Designing a nanobody against a DUF1878 protein

A tryptophan, set in a loop between an arginine and a glutamate, is the landmark of this largely helical site. The target is a DUF1878 domain-containing protein from Bacillota, and the binder is a nanobody of 120 residues.

Target sequence: MRHFDELDKRLDYIEFRQELLFENTDLTRLLFEYEIDRKQYKKIMDLMEAYRKKLDNKESVNHGTFETEMFRIVPECHEDYHMCEYIARAFMDEHRWEEVFPALYGDMPKYKFLKSENG

Starting binder: QVQLVESGGGLVQAGGSLRLSCAASGSLDYFAIVGWYRQAPGKQRELVAAIANNGDTKYGDFVKGRFTISRGNAKNTVYLQMNSLSVEDTAVYYCAAKEDGGFRGGSLYWGQGTQVTVSS

The predicted pose of the binder on its target:
Amino acid sequence: MRHFDELDKRLDYIEFRQELLFENTDLTRLLFEYEIDRKQYKKIMDLMEAYRKKLDNKESVNHGTFETEMFRIVPECHEDYHMCEYIARAFMDEHRWEEVFPALYGDMPKYKFLKSENG
Amino acid sequence: QVQLVESGGGLVQAGGSLRLSCAASGSLDYFAIVGWYRQAPGKQRELVAAIANNGDTKYGDFVKGRFTISRGNAKNTVYLQMNSLSVEDTAVYYCAAKEDGGFRGGSLYWGQGTQVTVSS
Repeated sequence: MRHFDELDKRLDYIEFRQELLFENTDLTRLLFEYEIDRKQYKKIMDLMEAYRKKLDNKESVNHGTFETEMFRIVPECHEDYHMCEYIARAFMDEHRWEEVFPALYGDMPKYKFLKSENG
Repeated sequence: QVQLVESGGGLVQAGGSLRLSCAASGSLDYFAIVGWYRQAPGKQRELVAAIANNGDTKYGDFVKGRFTISRGNAKNTVYLQMNSLSVEDTAVYYCAAKEDGGFRGGSLYWGQGTQVTVSS
């Protein structure tokens, strides 16, 4: 590796954060706030695709396993369950892997409580 | 790596229609923008149509309402419906997809292209 490789990585990270701020969507704000870099974001998308494939194959899914895998991708946010939940919801709101969030979180008691609060 | 494969090109008479398809080897949900470009011999590659994740579309000025971009239900397909074709539409048409992360152009992925030839 060239001795400036660390500078290149830092510049890529800074450029990614500028792009996130410019796009200014719910998803890009979450990626920015949780300090997720470009490589981690790619892995998060791979995880969303893997869960789509599980659902296409009629496999059961649960948020606990999903969250464990998210923490492996973003270890800096270990045990931040809100990060996992909010990112999956933000994909749903963008019509990307939109079936995954309801399958993981749609039946949780806290969402039933939030839905009844609006009723 | 997602691979993009175009189909639906061919020979058509002026005034006719064609529907181009772009099949991805994986989900197009990985990309912020997908679309179509074209290149005639001796000319620069130009935008024909693009569709963003939120459903917003953009068309090249030369399209003049004749073409429609859409996403397929299967999340791995994009279509270009081309109507009222003229000889000036003769070109190789390329499916393209742009990665998330904003305005950097170096993240474009290209198919191999499909030939559209419009005869008078």

Every structure and every change in binding described here is computed, not measured. Numbering runs sequentially along each chain and follows no antibody scheme.

The landmark is target W97, which the binder meets with D29 and Y30 of its first binding loop, CDR1. CDR2 rests against target R96, while CDR3 reaches target E15, E19, Y41 and R96. Each step makes one mutation in the best design so far, called the reference, and is judged against it.

Step 1. With Y30->V in place in CDR1, the binder is predicted to bind worse. The tyrosine lies across target M45, D46, E49 and W97 and hydrogen-bonds to D46. Valine keeps only the W97 contact, probably because it is too short to reach the helix, and binder K75 stops packing against target R52. Y30 stays.

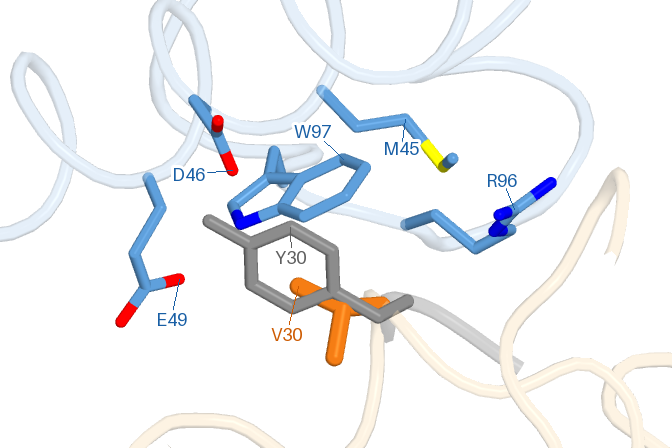
Y30->V is shown with the old side chain in gray, the new one in orange, and target M45, D46, E49, R96 and W97 in blue. Throughout, dashed lines are the polar contacts of just the one model drawn; the text goes by what most predictions agree on, which may be fewer bonds.

Step 2. Computed binding for Y30->F is essentially unaltered. Phenylalanine covers the same target residues without the hydrogen bond to D46, which suggests that the ring matters more than the hydroxyl. In CDR3, binder D100 and G102 gain contacts with target M45 and R38, while binder F103 leaves target E19. The mutation is not kept.

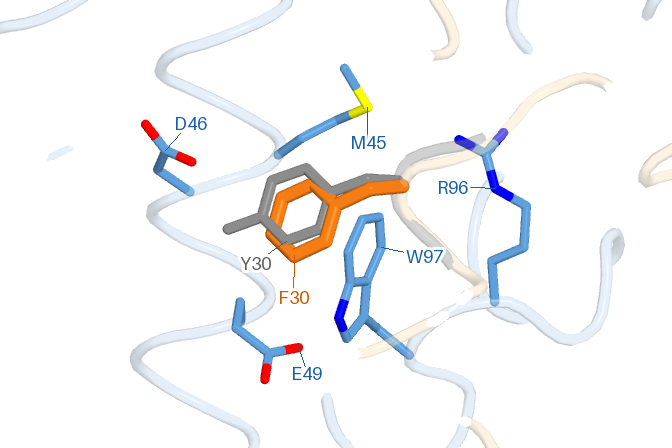
Y30->F is shown with target M45, D46, E49, R96 and W97.

Step 3. N53->D, in CDR2, sends predicted affinity sharply down. The asparagine rests against target R96, but the aspartate variant cannot be placed reliably on the target, so it has no contacts to compare. An acid beside an arginine may look attractive, yet target E94 is also near and might repel it. N53 stays.

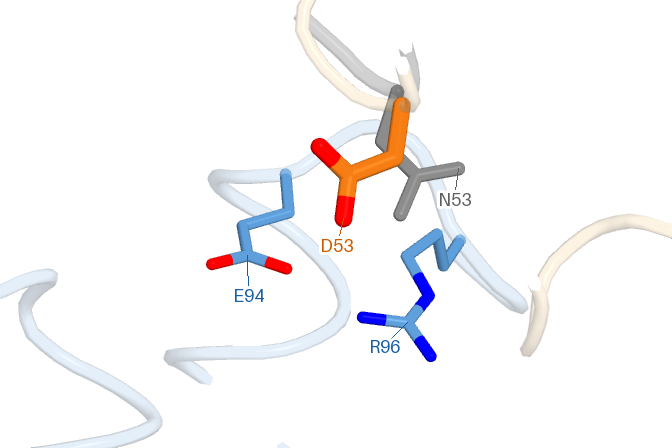
N53->D is laid onto the earlier design's pose, beside target E94 and R96.

Step 4. With R104->W in CDR3, the binder is expected to bind about as well as before. Arginine both packs against target E15 and forms a salt bridge with it, whereas tryptophan only packs. Either the bridge contributes little or the broad ring makes up for it. The reference is unchanged.

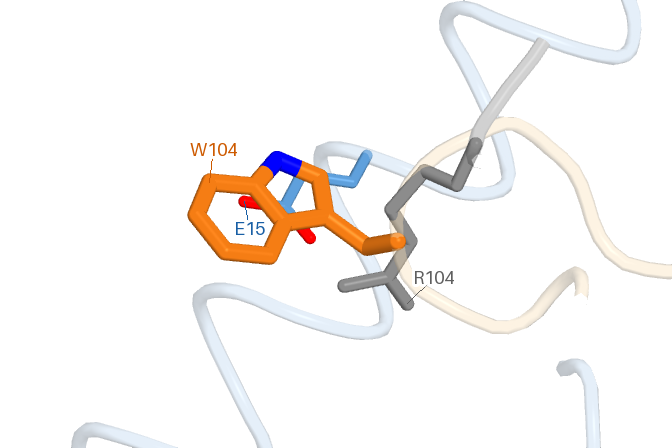
R104->W is shown beside target E15, with the old binder laid onto the new pose.

Step 5. Computed binding for Y30->R is about the same. Arginine still spans target M45 and W97 and makes a salt bridge with D46, though it no longer packs against E49. Binder S27 gains a hydrogen bond to target E49, and binder K75 loses one to target H95. A long side chain can apparently stand in for a ring here, but Y30 is retained.

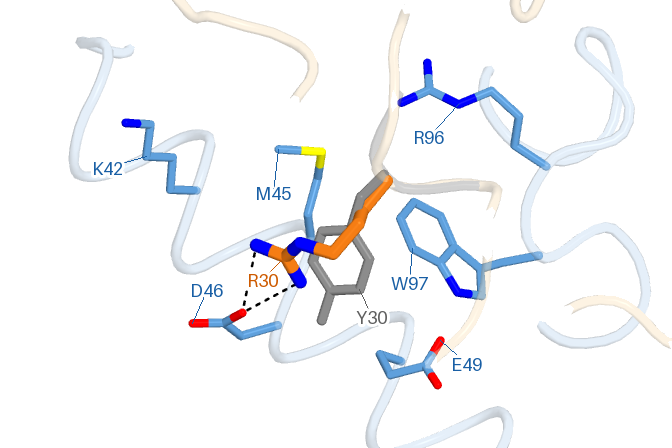
Y30->R is shown with target K42, M45, D46, E49, R96 and W97.

Step 6. D29->Y, in CDR1, takes predicted affinity down. Although close to the like charge of target E98, the aspartate forms a salt bridge with target R52, packs against R96 and W97, and ties into both through hydrogen bonds involving backbone. Tyrosine instead occupies the patch used by binder Y30, which loses target E49 and W97, and binder S27 loses its bond to R52. The two rings seem to compete for one surface. D29 stays.

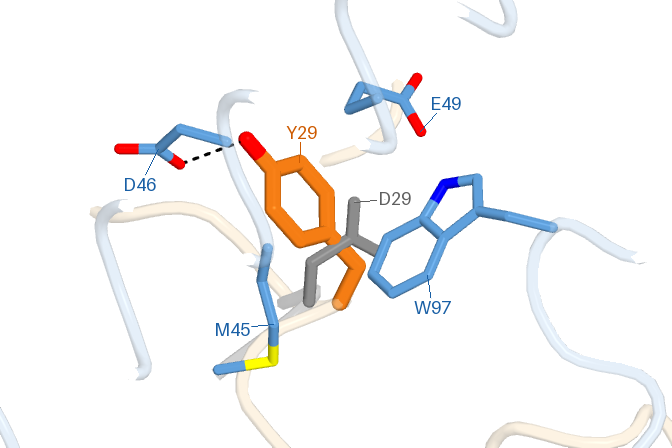
D29->Y is shown with target M45, D46, E49 and W97, with the old binder laid onto the new pose.

Step 7. With D29->W in place, the binder is predicted to bind far worse. No dependable pose emerges for it. Tryptophan cannot form the salt bridge with target R52, and its bulk may be hard to fit beside the target loop. The mutation is dropped.

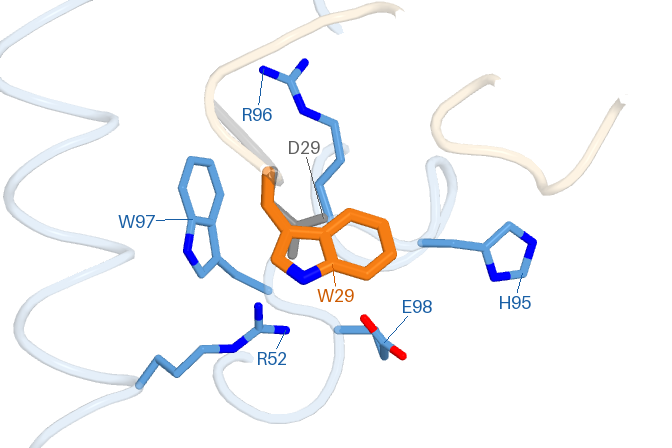
D29->W is shown with target R52, H95, R96, W97 and E98.

Step 8. Computed binding for S27->L, also in CDR1, is weaker. A hydrogen bond to target R52 gives way to packing against E49 and R52, while binder K75 and F103 lose their packing with target R52 and E19. A bulkier, nonpolar group may be a poor match for this charged patch. S27 stays.

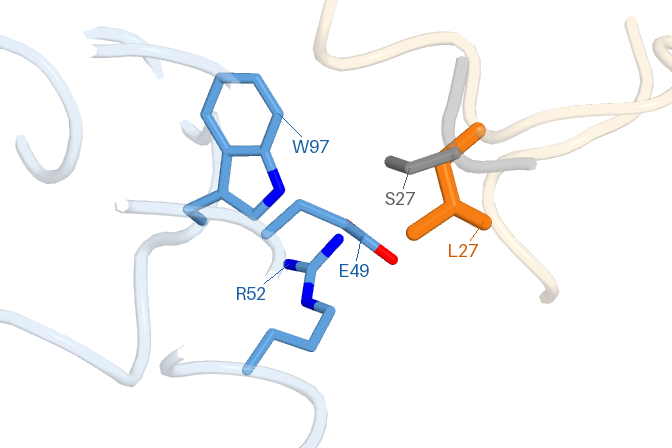
S27->L is shown with target E49, R52 and W97.

Step 9. L108->Y, in CDR3, moves predicted affinity up. Neither side chain holds a lasting contact with the target, but the backbone of binder G101 gains a hydrogen bond to target E23. The effect is presumably indirect, perhaps through the shape of the loop. This design becomes the reference.

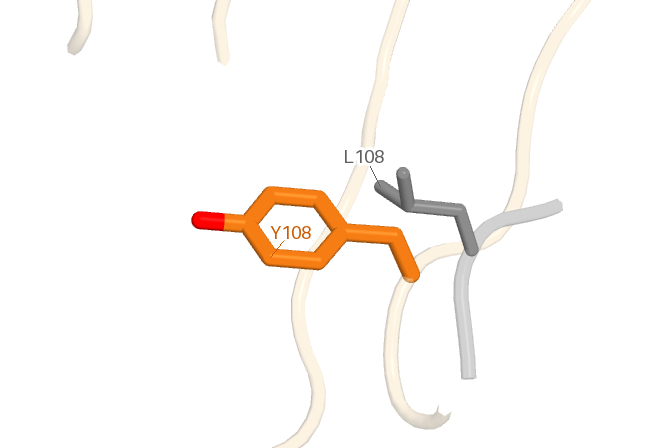
L108->Y is shown with no target residue close enough to draw.

Step 10. With Y30->N in place, the binder is expected to bind far worse. The variant has no trustworthy placement on the target. Asparagine can form hydrogen bonds but probably cannot cover the stretch from target M45 to W97, a reading that also fits the loss with valine and the tolerance of phenylalanine and arginine. Y30 stays.

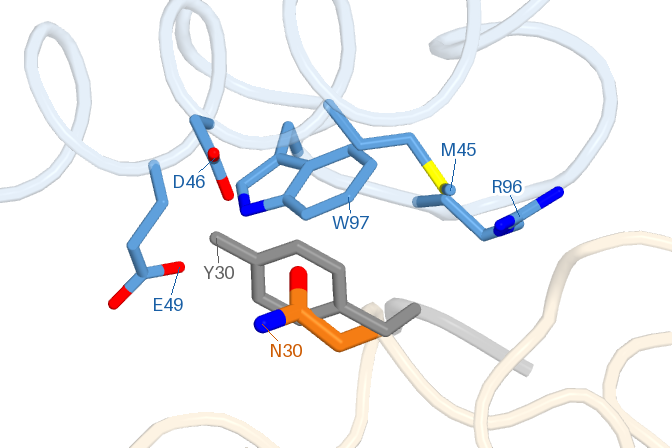
Y30->N is shown with target M45, D46, E49, R96 and W97.

Step 11. Computed binding for D29->Q is weaker. Glutamine preserves the contacts with target R96 and W97 and bonds to the backbone of H95, which binder K75 releases. The salt bridge to target R52, however, becomes an ordinary hydrogen bond. With so much else intact, the lost charge is a likely cause, although the extra length may also count. D29 stays.

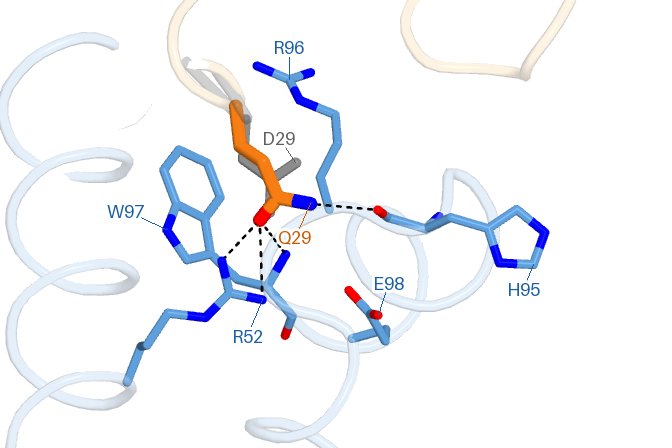
D29->Q is shown with target R52, H95, R96, W97 and E98.

Step 12. N53->S raises predicted affinity. Serine still rests against target R96 and adds a hydrogen bond to the backbone of target E94. Compare step 3: this spot appears to suit a small, neutral group able to donate a hydrogen bond, which a charged aspartate cannot do. S53 joins Y108 in the reference.

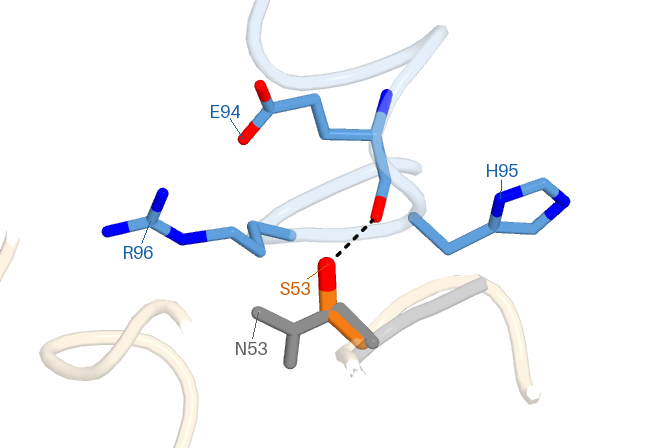
N53->S is shown with target E94, H95 and R96.

Step 13. With D56->S in CDR2, the binder is predicted to bind much the same. Neither residue touches the target consistently, and no other contact changes, so this charge seems to matter little. The mutation is not carried forward.

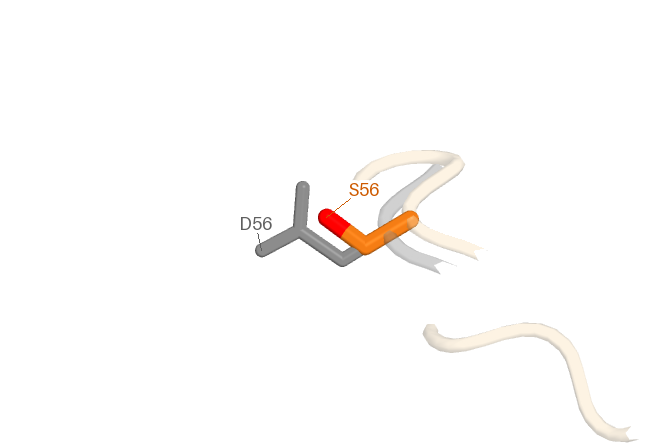
D56->S is shown with no target residue near enough to draw.

Step 14. Computed binding for D100->Y, in CDR3, is tighter. The aspartate contacts target Y41 and forms a salt bridge with R96, but sits near the target acids E23 and E94. Tyrosine packs among target F16, E19, L20, T28 and Y41 and hydrogen-bonds to E19 and R38. Binder Y30, N54 and E99 gain contacts with target R96, H95 and Y41 respectively, while binder S27 and K75 lose hydrogen bonds. Filling a partly hydrophobic surface and easing repulsion probably outweigh the lost bridge. Y100 enters the reference.

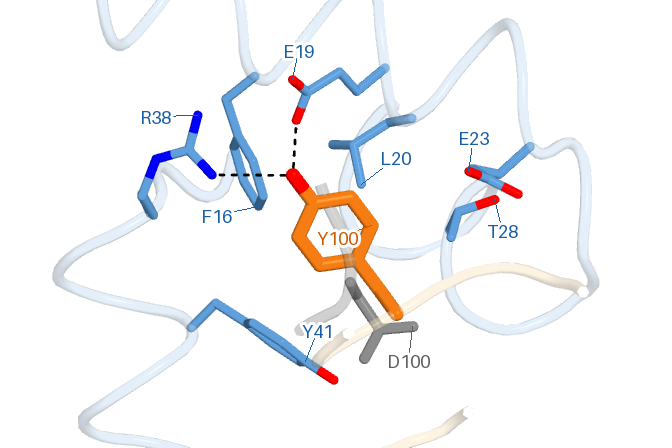
D100->Y is shown with target F16, E19, L20, E23, T28, R38 and Y41.

Step 15. D29->W, now made in the updated reference, lowers predicted affinity. This time the tryptophan can be placed, lying against target R52, H95, R96 and W97 and keeping its backbone bond to R96. It lacks the salt bridge to R52 and the bond to the W97 backbone, and the added packing apparently does not repay them. D29 stays.

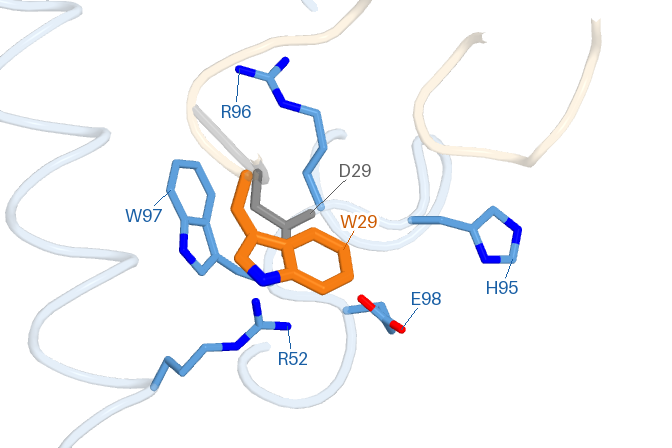
D29->W is shown among target R52, H95, R96, W97 and E98.

Step 16. With S107->N in CDR3, the binder is expected to bind worse. In the reference, serine hydrogen-bonds to target E19, whereas asparagine only grazes target R38. Binder E99 also loses its backbone bonds to target Y41 and R96, and binder Y109 its bond to target K42. The larger residue may unsettle CDR3, a cost that a new salt bridge from binder K75 to target E98 does not seem to cover. S107 stays.

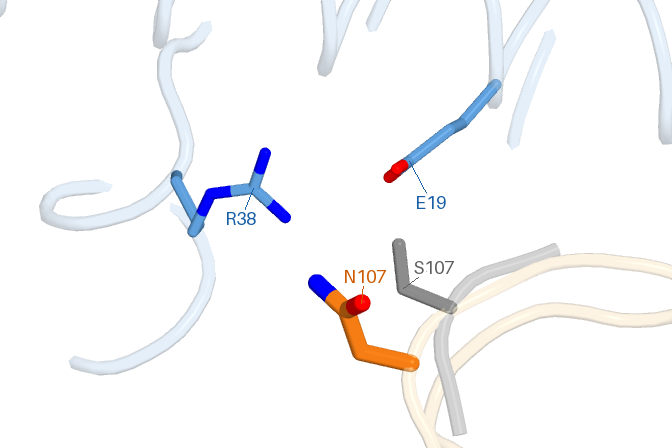
S107->N is shown with target E19 and R38.

The best design is the reference from step 14, carrying N53->S, D100->Y and L108->Y. It is predicted to bind far better than the starting binder, and its interface is modelled with confidence.

Final binder: QVQLVESGGGLVQAGGSLRLSCAASGSLDYFAIVGWYRQAPGKQRELVAAIASNGDTKYGDFVKGRFTISRGNAKNTVYLQMNSLSVEDTAVYYCAAKEYGGFRGGSYYWGQGTQVTVSS

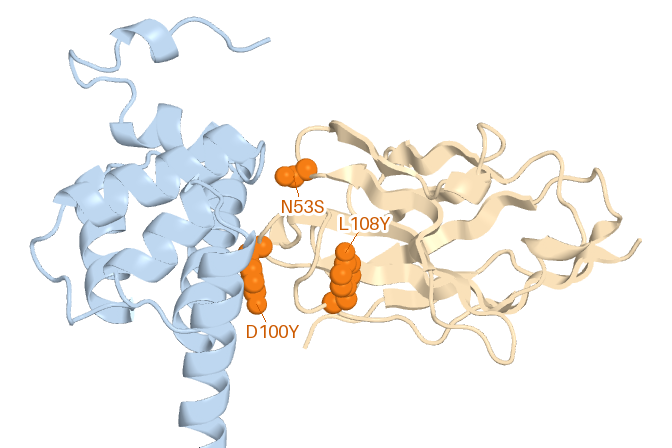
The final complex is shown with the target in pale blue, the binder in pale orange, and the side chains that differ from the start as orange spheres.

What does this target want from a binder? In CDR1, the predictions favor aspartate at position 29, linking target R52 to the loop at R96 and W97, and a large side chain at position 30 to span target M45 and W97. Tyrosine, phenylalanine and arginine serve about equally there. In CDR2, they favor a small hydroxyl residue at position 53, within reach of the target E94 backbone.

In CDR3, they favor tyrosine at position 100, against target F16, L20 and Y41, serine at 107 for target E19, and tyrosine at 108, which seems to help indirectly. Salt bridges from binder K98 and E99 to target E23 and K42 also appear in the final model, though no mutation tests them.

The changes to avoid, as predicted, are aromatics or glutamine at binder position 29, short side chains at 30, an acid at 53, and leucine at 27 or asparagine at 107 in place of serine.